Designing a minibinder for an archaeal MBL fold metallo-hydrolase

A tryptophan projects from a helix at the edge of a histidine-bearing site on the target, an archaeal MBL fold metallo-hydrolase. The starting design, a helical minibinder of 66 residues, lies across this site. All structures and binding outcomes here are computed, not measured.

Target sequence: MLLEKVVAPPLDNNAYLVIDEKNMQAAVVDPALAGEDLLGLAEKHGAKIAVVLNTHGHPDPTADDESIRKATGAKIAIFELDAPRLEKNARETRWFLPAPPPSVKPDLLLKEGSEIRVGDLTFRTLHTPGHTEGSACFYVASEEALFTGDTLYAGSHGRTDTFGGSPAKMVFSLRRLKELPPTTHVYPGHGTETMLGDESWLTDVMYPIL

Starting binder sequence: MPSFLENFNNPENLKELLEYFEEIEKNQGTDDPEFQEAYEILKKAVNEGQEVTEEEFRLILRILFV

Backbone model:
Amino acid sequence: MLLEKVVAPPLDNNAYLVIDEKNMQAAVVDPALAGEDLLGLAEKHGAKIAVVLNTHGHPDPTADDESIRKATGAKIAIFELDAPRLEKNARETRWFLPAPPPSVKPDLLLKEGSEIRVGDLTFRTLHTPGHTEGSACFYVASEEALFTGDTLYAGSHGRTDTFGGSPAKMVFSLRRLKELPPTTHVYPGHGTETMLGDESWLTDVMYPIL
Amino acid sequence: MPSFLENFNNPENLKELLEYFEEIEKNQGTDDPEFQEAYEILKKAVNEGQEVTEEEFRLILRILFV
């Protein structure tokens, strides 16, 4: 697996290009506003983008979904519970973009345990609600890689107090991720990369009292 | 094309965003200091016409989406 990361303004989103080096096929995870850079990196490596994997439906990680699909024919995938966010996020998007992005109808509605193949890579969908109702992580067991979006960060987790968020579901989701091998590399939506075994605070995650 | 910050300082966007923060405060009751800081910034922007700075803009967006 060859992994490229682009940090996209204005929120410093980590956008990932994940290449299967054997078959020169790629996934994009959470393109954000890095679509042109991701297309350039794919071309540089001679890799074909086959799918865009969205960890959740907020406007920041999904901003360039359609521009990548138009350029490559890639399938747009998202967990089914966040799919409506791609079609109806214009209010939230207007808060930081001059024009609302087009409504995006995803090609693939993912469920718990859905598998997406990109060459010899298999991305397993883990439903991890808490940040949004349809937040998901993508686990590539053969590479010991986990793309966590805004569920798990190095030393922290995504906010749970905006619409669709749930502190209780976040606790459950974080405890579920802790059950993966401690050698699992974490590629979050924001901030630095980490390993599950380095996130010792996950053993003490408690449901907050409201 | 307008910058992200120029678009953010649009009075209609700021008003809608203040209403959104009011809904969060009312319904979820967060005591998070960063939320309260962002909320105060929005109140000043809407009620007093105070322009939101780039640092304040990034704080507010982190509250919304991160």
């Amino acid at each position: 697996m060859l992994l490229e990361k682009v940090v996209a303004p204005p929120l410093d989103n980590n956008a990932y290009l994940v290449i299967d080096e054997k078959n020169m096929q790629a996934a994009v995870v959470d393109p954000a506003l890095a679509g042109e850079d991701l297309l350039g990196l794919a071309e540089k490596h001679g890799a074909k983008i086959a799918v865009v994997l969205n960890t959740h439906g907020h406007p920041d990680p999904t901003a360039d979904d359609e521009s990548i699909r138009k350029a490559t024919g890639a399938k747009i995938a998202i967990f089914e519970l966040d799919a409506p966010r791609l079609e109806k996020n214009a209010r939230e998007t207007r808060w930081f973009l001059p024009a609302p992005p087009p409504s995006v109808k995803p090609d693939l509605l993912l469920k718990e345990g859905s598998e997406i193949r990109v060459g010899d890579l298999t991305f397993r969908t883990l439903h991890t609600p808490g940040h949004t109702e349809g937040s998901a992580c993508f686990y590539v067991a053969s590479e010991e890689a986990l793309f966590t979006g805004d569920t798990l960060y190095a030393g922290s987790h995504g906010r749970t107090d905006t619409f669709g968020g749930s502190p209780a579901k976040m606790v459950f989701s974080l405890r579920r991720l802790k059950e993966l091998p401690p050698t699992t590399h974490v590629y979050p939506g924001h901030g630095t990369e980490t390993m599950l075994g380095d996130e010792s605070w996950l053993t003490d995650v408690m449901y907050p009292i409201l | 094309m307008p910058s992200f910050l120029e678009n953010f300082n649009n009075p209609e966007n700021l008003k809608e965003l203040l209403e959104y923060f009011e809904e969060i405060e009312k319904n979820q009751g967060t005591d998070d200091p960063e939320f309260q800081e962002a909320y105060e910034i929005l109140k000043k922007a809407v009620n007093e016409g105070q322009e939101v700075t780039e640092e304040e803009f990034r704080l507010i967006l982190r509250i919304l989406f991160v």

Each variant is built from and compared with the reference, the best design so far. Residues belong to the binder unless assigned to the target.

1. Phe4Met, in the first helix, is predicted to improve affinity. Phe4 packs against target Pro10, Leu33 and Leu97, whereas methionine meets target Pro10, Phe96 and Pro98. A flexible side chain may fit this hydrophobic patch better than a rigid ring. The variant becomes the reference.

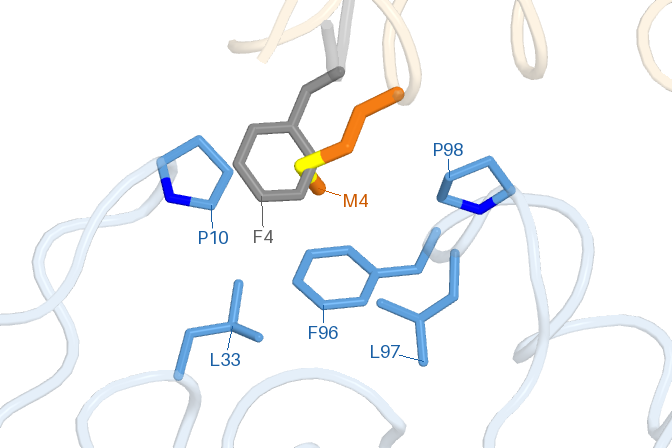
Phe4Met near target Pro10, Phe96 and Pro98, with the old side chain gray, the new one orange and target residues blue. Only one of the repeated predictions is pictured each time, with dashes for its possible hydrogen bonds; some don't hold up in repeat predictions, and the text doesn't count them.

2. Incorporating Leu17Met, Ile24Arg and Ile63Gln reduces predicted affinity. Met17 still touches target Trp95, and Gln63 trades packing on target Arg159 for a hydrogen bond. Arg24, in the second helix, gives up packing on target Thr162 for a salt bridge to target Asp161. It also approaches the positive Arg159, which may offset that attraction.

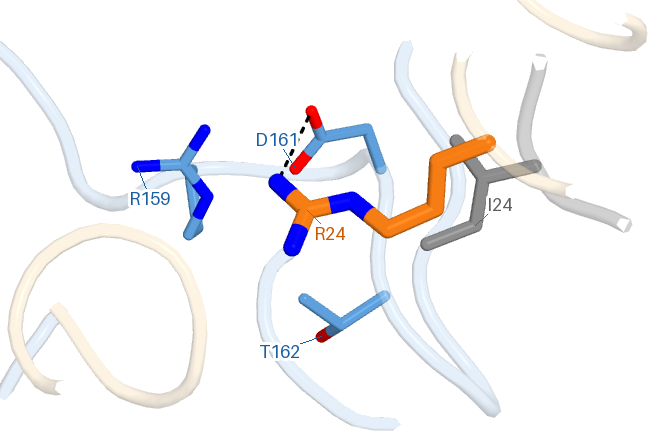
Ile24Arg beside target Arg159, Asp161 and Thr162.

3. Variant Phe65Gln shows a large predicted loss of affinity. At the end of the fourth helix, Phe65 sits among target Leu11, His58, Pro59, Asp60, Glu92 and Phe96. Glutamine yields no reliable binding arrangement, suggesting that this pocket needs a ring's broad surface.

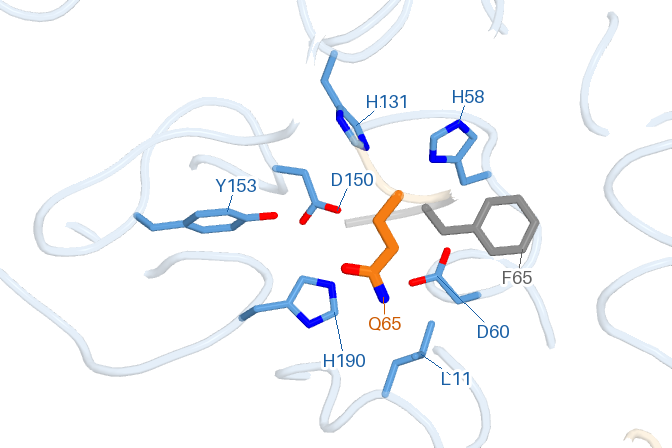
Phe65Gln laid onto the earlier design's pose, near target Leu11, His58, Asp60 and His131.

4. For Leu17Val with Phe65Tyr, the prediction is an improvement over the reference. Val17 preserves contact with target Trp95. Tyr65 keeps most of the ring's packing and its backbone hydrogen bonds to target His58 and His131, and adds a hydrogen bond to target Glu92. That bond plausibly helps, though this variant cannot separate the substitutions. Both are carried forward.

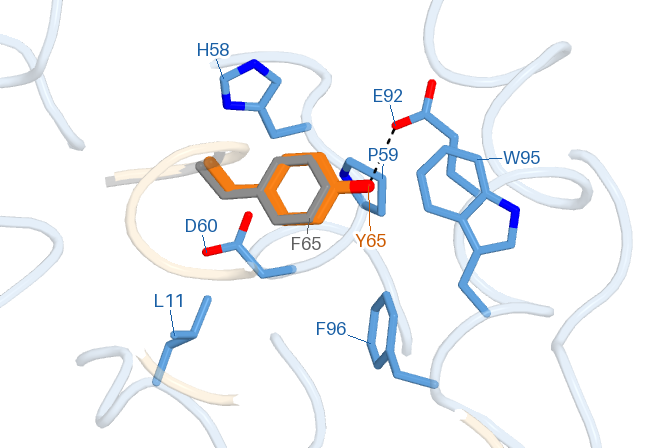
Phe65Tyr among target Leu11, His58, Pro59, Asp60 and Glu92.

5. Incorporating Met4Val and Asn13Phe is expected to reduce affinity sharply. The shorter Val4 touches target Phe96 and Pro98 but loses target Pro10 and Leu97. Phe13 packs on target Arg94 and Trp95, yet cannot replace the asparagine's hydrogen bond to the Arg94 backbone. Either change could be responsible.

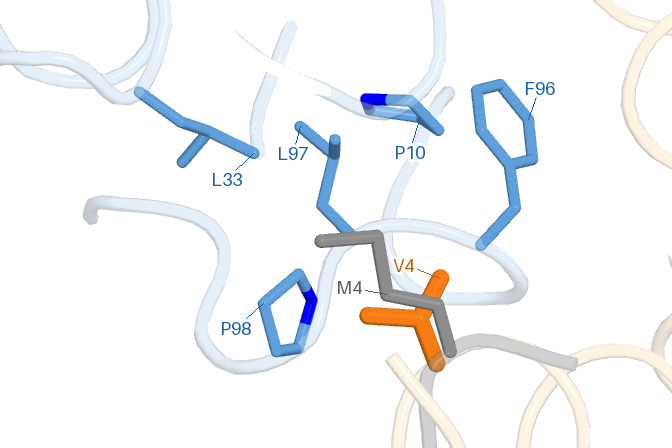
Met4Val beside target Pro10, Phe96, Leu97 and Pro98.

6. The variant with Gln28Leu, Thr30Asn and Ile63Val gains predicted affinity. Leu28 gives up a hydrogen bond to the backbone of target Thr162 but extends its packing to target Phe163. In the following loop, Asn30 bonds to both side chain and backbone of target Asp161, where threonine reached only the side chain. Val63 retains the contacts with target Arg159. The set appears to match this target loop's mixed polar and nonpolar surface, and all three enter the reference.

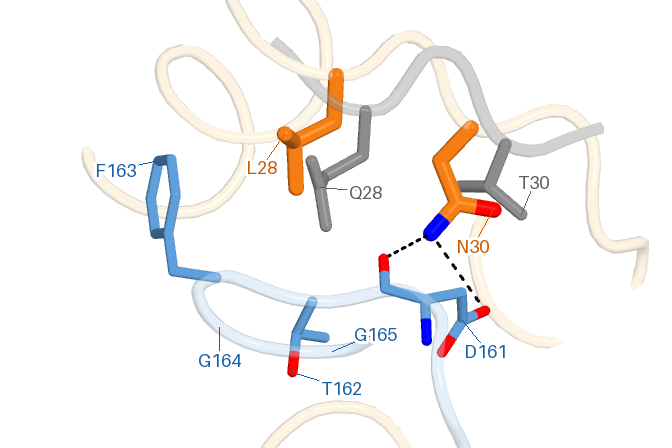
Gln28Leu and Thr30Asn along target Asp161, Thr162 and Phe163.

7. With Tyr20Phe and Val63His, computed affinity declines steeply. In the reference, Tyr20 packs on target Trp95 and Phe163, while Val63 rests on target Arg159 and bonds to it through the backbone. The variant has no dependable bound structure, so the missing hydroxyl and the bulkier, polar histidine both remain suspects.

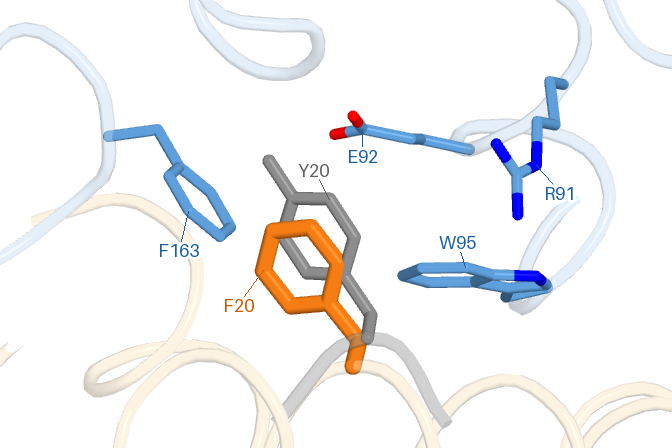
Tyr20Phe near target Arg91, Glu92, Trp95 and Phe163.

8. Incorporating Glu16Val, Ile24Ala and Val66Ala greatly reduces predicted affinity, and the model cannot place the binder with confidence. Glu16 normally pairs with target Arg94 and bonds to target Trp95. Ile24 covers target Thr162 and Phe163, and the terminal Val66 packs on target Tyr153 and His190. Removing a charge and trimming two hydrophobic side chains probably weakens several regions at once.

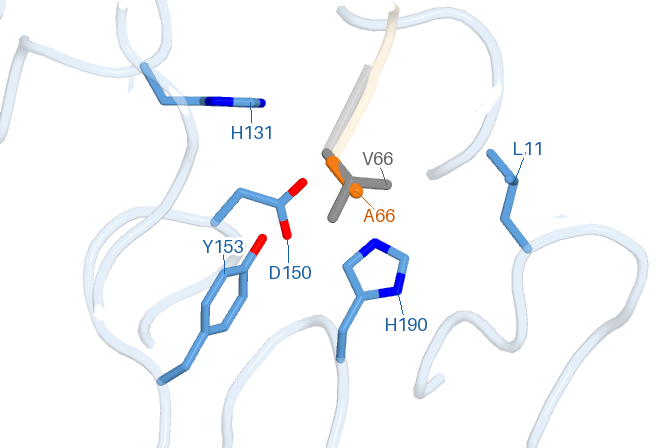
Val66Ala near target His131, Tyr153 and His190.

9. Variant Tyr65Phe loses predicted affinity. The backbone bonds and the packing on target His58 and Pro59 survive, but the hydrogen bond to target Glu92 and contact with target Asp60 disappear. This reversal isolates the hydroxyl and supports its contribution to variant 4.

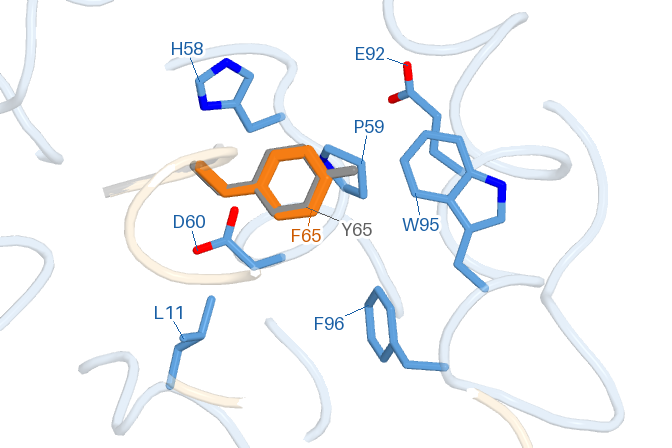
Tyr65Phe among target His58, Pro59, Asp60 and Glu92.

10. For Tyr65Thr, the prediction is a steep decline, with no convincing bound arrangement. Threonine has a hydroxyl but is presumably too short to reach target Glu92 or fill the space beside target His58 and Pro59. A polar group seems no replacement for the ring.

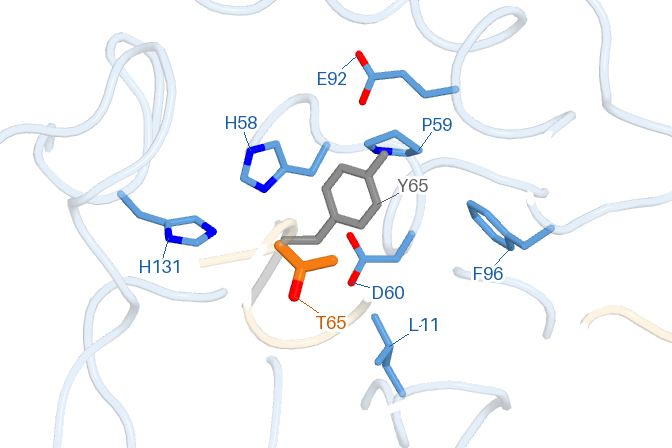
Tyr65Thr laid onto the earlier design's pose, near target His58, Pro59 and Glu92.

11. Incorporating Pro2Thr and Leu64Gln is predicted to reduce affinity greatly. Thr2 loses the proline's contact with target Pro98, while position 64 only grazes target His58, Trp95 and Thr162 with either side chain. These contacts hardly explain so large a loss. Leucine may help support the binder's own fourth helix.

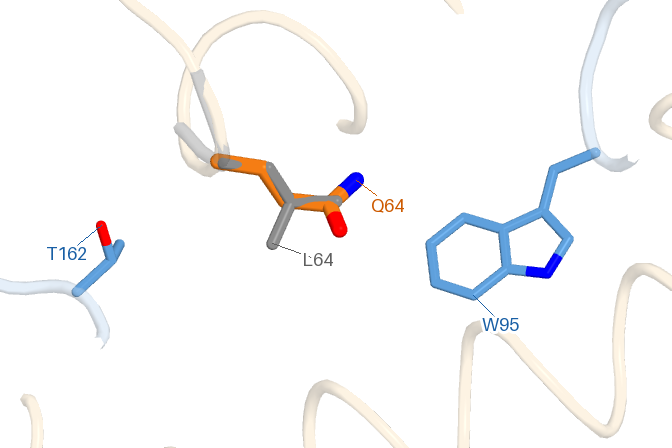
Leu64Gln near target Trp95 and Thr162.

12. The variant combining Arg58Lys and Tyr65Phe shows a predicted affinity loss. In the fourth helix, Arg58 donates a hydrogen bond to the backbone of target Pro10, which lysine merely brushes. Phe65 touches target Glu92 but cannot bond to it. Given variant 9, the missing hydroxyl could suffice to explain the result.

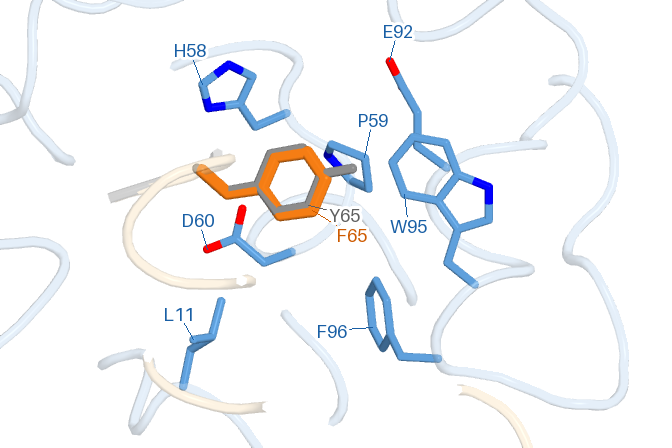
Tyr65Phe beside target His58, Pro59 and Glu92.

13. For Arg58Lys alone, computed affinity stays about level with the reference. The bond to target Pro10 again gives way to marginal contact, so it appears dispensable. This points to Tyr65Phe as the cost in variant 12. The reference keeps arginine.

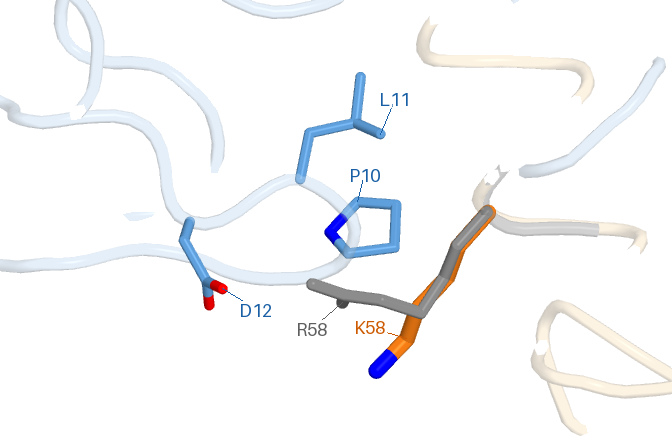
Arg58Lys beside target Pro10, Leu11 and Asp12.

14. Incorporating Met1Asn, Asn13Gln and Val66Ile sharply reduces predicted affinity. Asn1 loses the methionine's packing on target Pro98 and Ala99. Ile66 keeps the valine's contacts and adds target Leu11. Gln13, though still an amide, loses the bond to the target Arg94 backbone. That bond also vanishes in variant 5, hinting that asparagine's length matters, but neither variant isolates it.

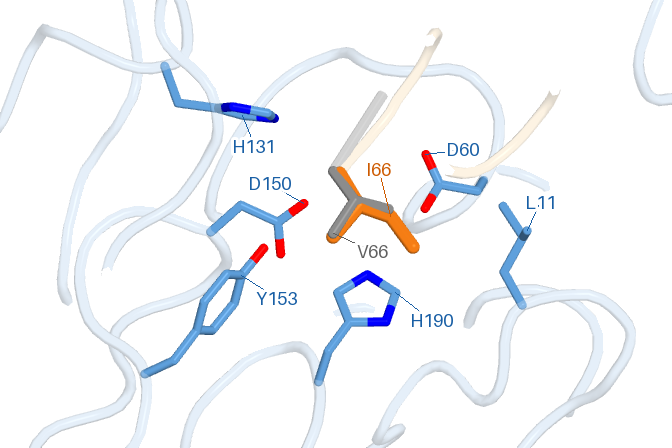
Val66Ile among target Leu11, Tyr153 and His190.

15. The variant with Pro2Glu and Asn27Lys is near parity in predicted affinity and is not adopted. Glu2 loses contact with target Pro98, while Lys27 packs on target Phe163 as asparagine does. The apparent tolerance at position 2 shifts suspicion in variant 11 toward Leu64Gln.

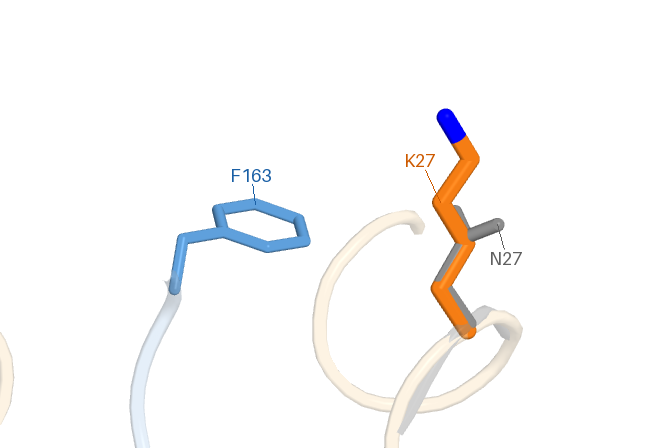
Asn27Lys beside target Phe163.

16. For Met4Phe, Phe8Tyr and Asn27Glu together, the prediction is a decline from the reference. Phe4 retains target Pro10 and Phe96 but loses target Pro9, Leu33 and Leu97. Tyr8 loses the backbone bond and most of the packing with target Trp95, while Glu27 still meets target Phe163. A poorer fit of the first helix is a likely cause, consistent with variant 1.

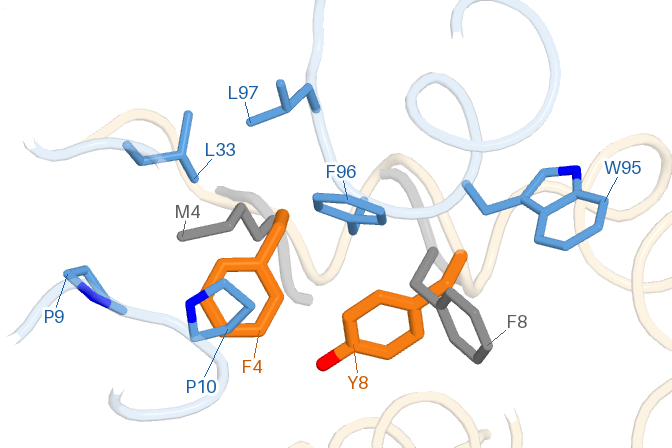
Met4Phe and Phe8Tyr near target Pro9, Pro10, Trp95 and Phe96.

17. Incorporating Ser3Glu, Tyr20Glu and Tyr65Trp leaves predicted affinity about the same. Position 3 remains peripheral. Glu20 keeps contact with target Trp95, but loses target Phe163 and brings negative charge near target Glu92. Trp65 lacks the tyrosine's bond to Glu92 but extends its packing to target Trp95 and Phe96. The larger ring may compensate for these losses. The reference is unchanged.

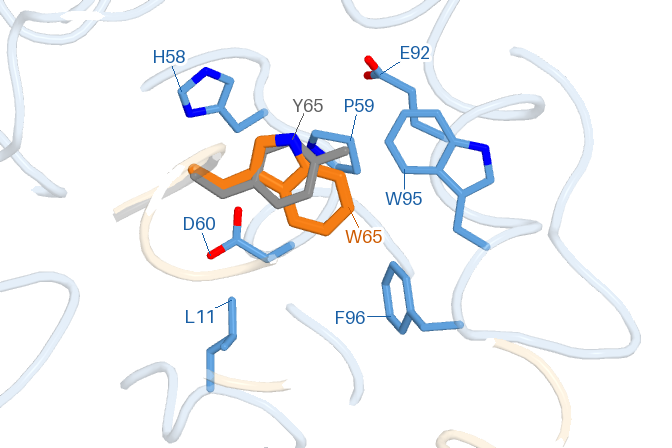
Tyr65Trp among target His58, Pro59, Glu92, Trp95 and Phe96.

The best design overall is variant 6, which carries Phe4Met, Leu17Val, Gln28Leu, Thr30Asn, Ile63Val and Phe65Tyr. Its interface is modelled with confidence, and its predicted binding is far better than that of the starting design.

Final binder sequence: MPSMLENFNNPENLKEVLEYFEEIEKNLGNDDPEFQEAYEILKKAVNEGQEVTEEEFRLILRVLYV

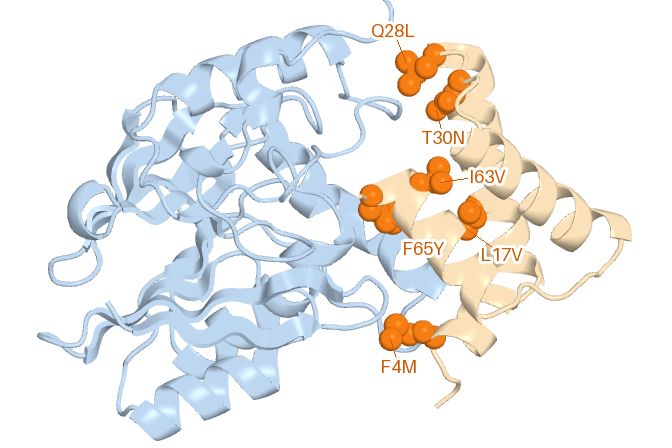
The final complex, with the target pale blue, the binder pale orange and side chains that differ from the start shown as orange spheres.

The predictions most clearly favor an aromatic residue at binder position 65, in the pocket by target His58 and Pro59. Tyrosine outperforms phenylalanine, apparently by bonding to target Glu92, and tryptophan is tolerated in the one combination tried. At position 4, they favor flexible methionine over phenylalanine against the hydrophobic patch around target Pro10 and Phe96.

Support elsewhere comes from grouped substitutions and is less certain. Around target Arg94 and Trp95, the favored design supplies hydrogen bonds from Asn7 and Asn13, a salt bridge from Glu16, and packing from Phe8, Val17 and Tyr20. Nonpolar Ile24 and Leu28 cover target Thr162 and Phe163, Asn30 bonds to target Asp161, and acidic Asp32 and Glu34 pair with target Arg159. Compact Val63 and Val66 hold the C-terminal end against target Arg159 and Tyr153.

Positions 2, 27 and 58 appear to allow some freedom. The predictions argue against small or flexible polar side chains at position 65 and, more tentatively, against replacing Asn13, making positions 63 or 64 polar, or placing positive charge near target Arg159.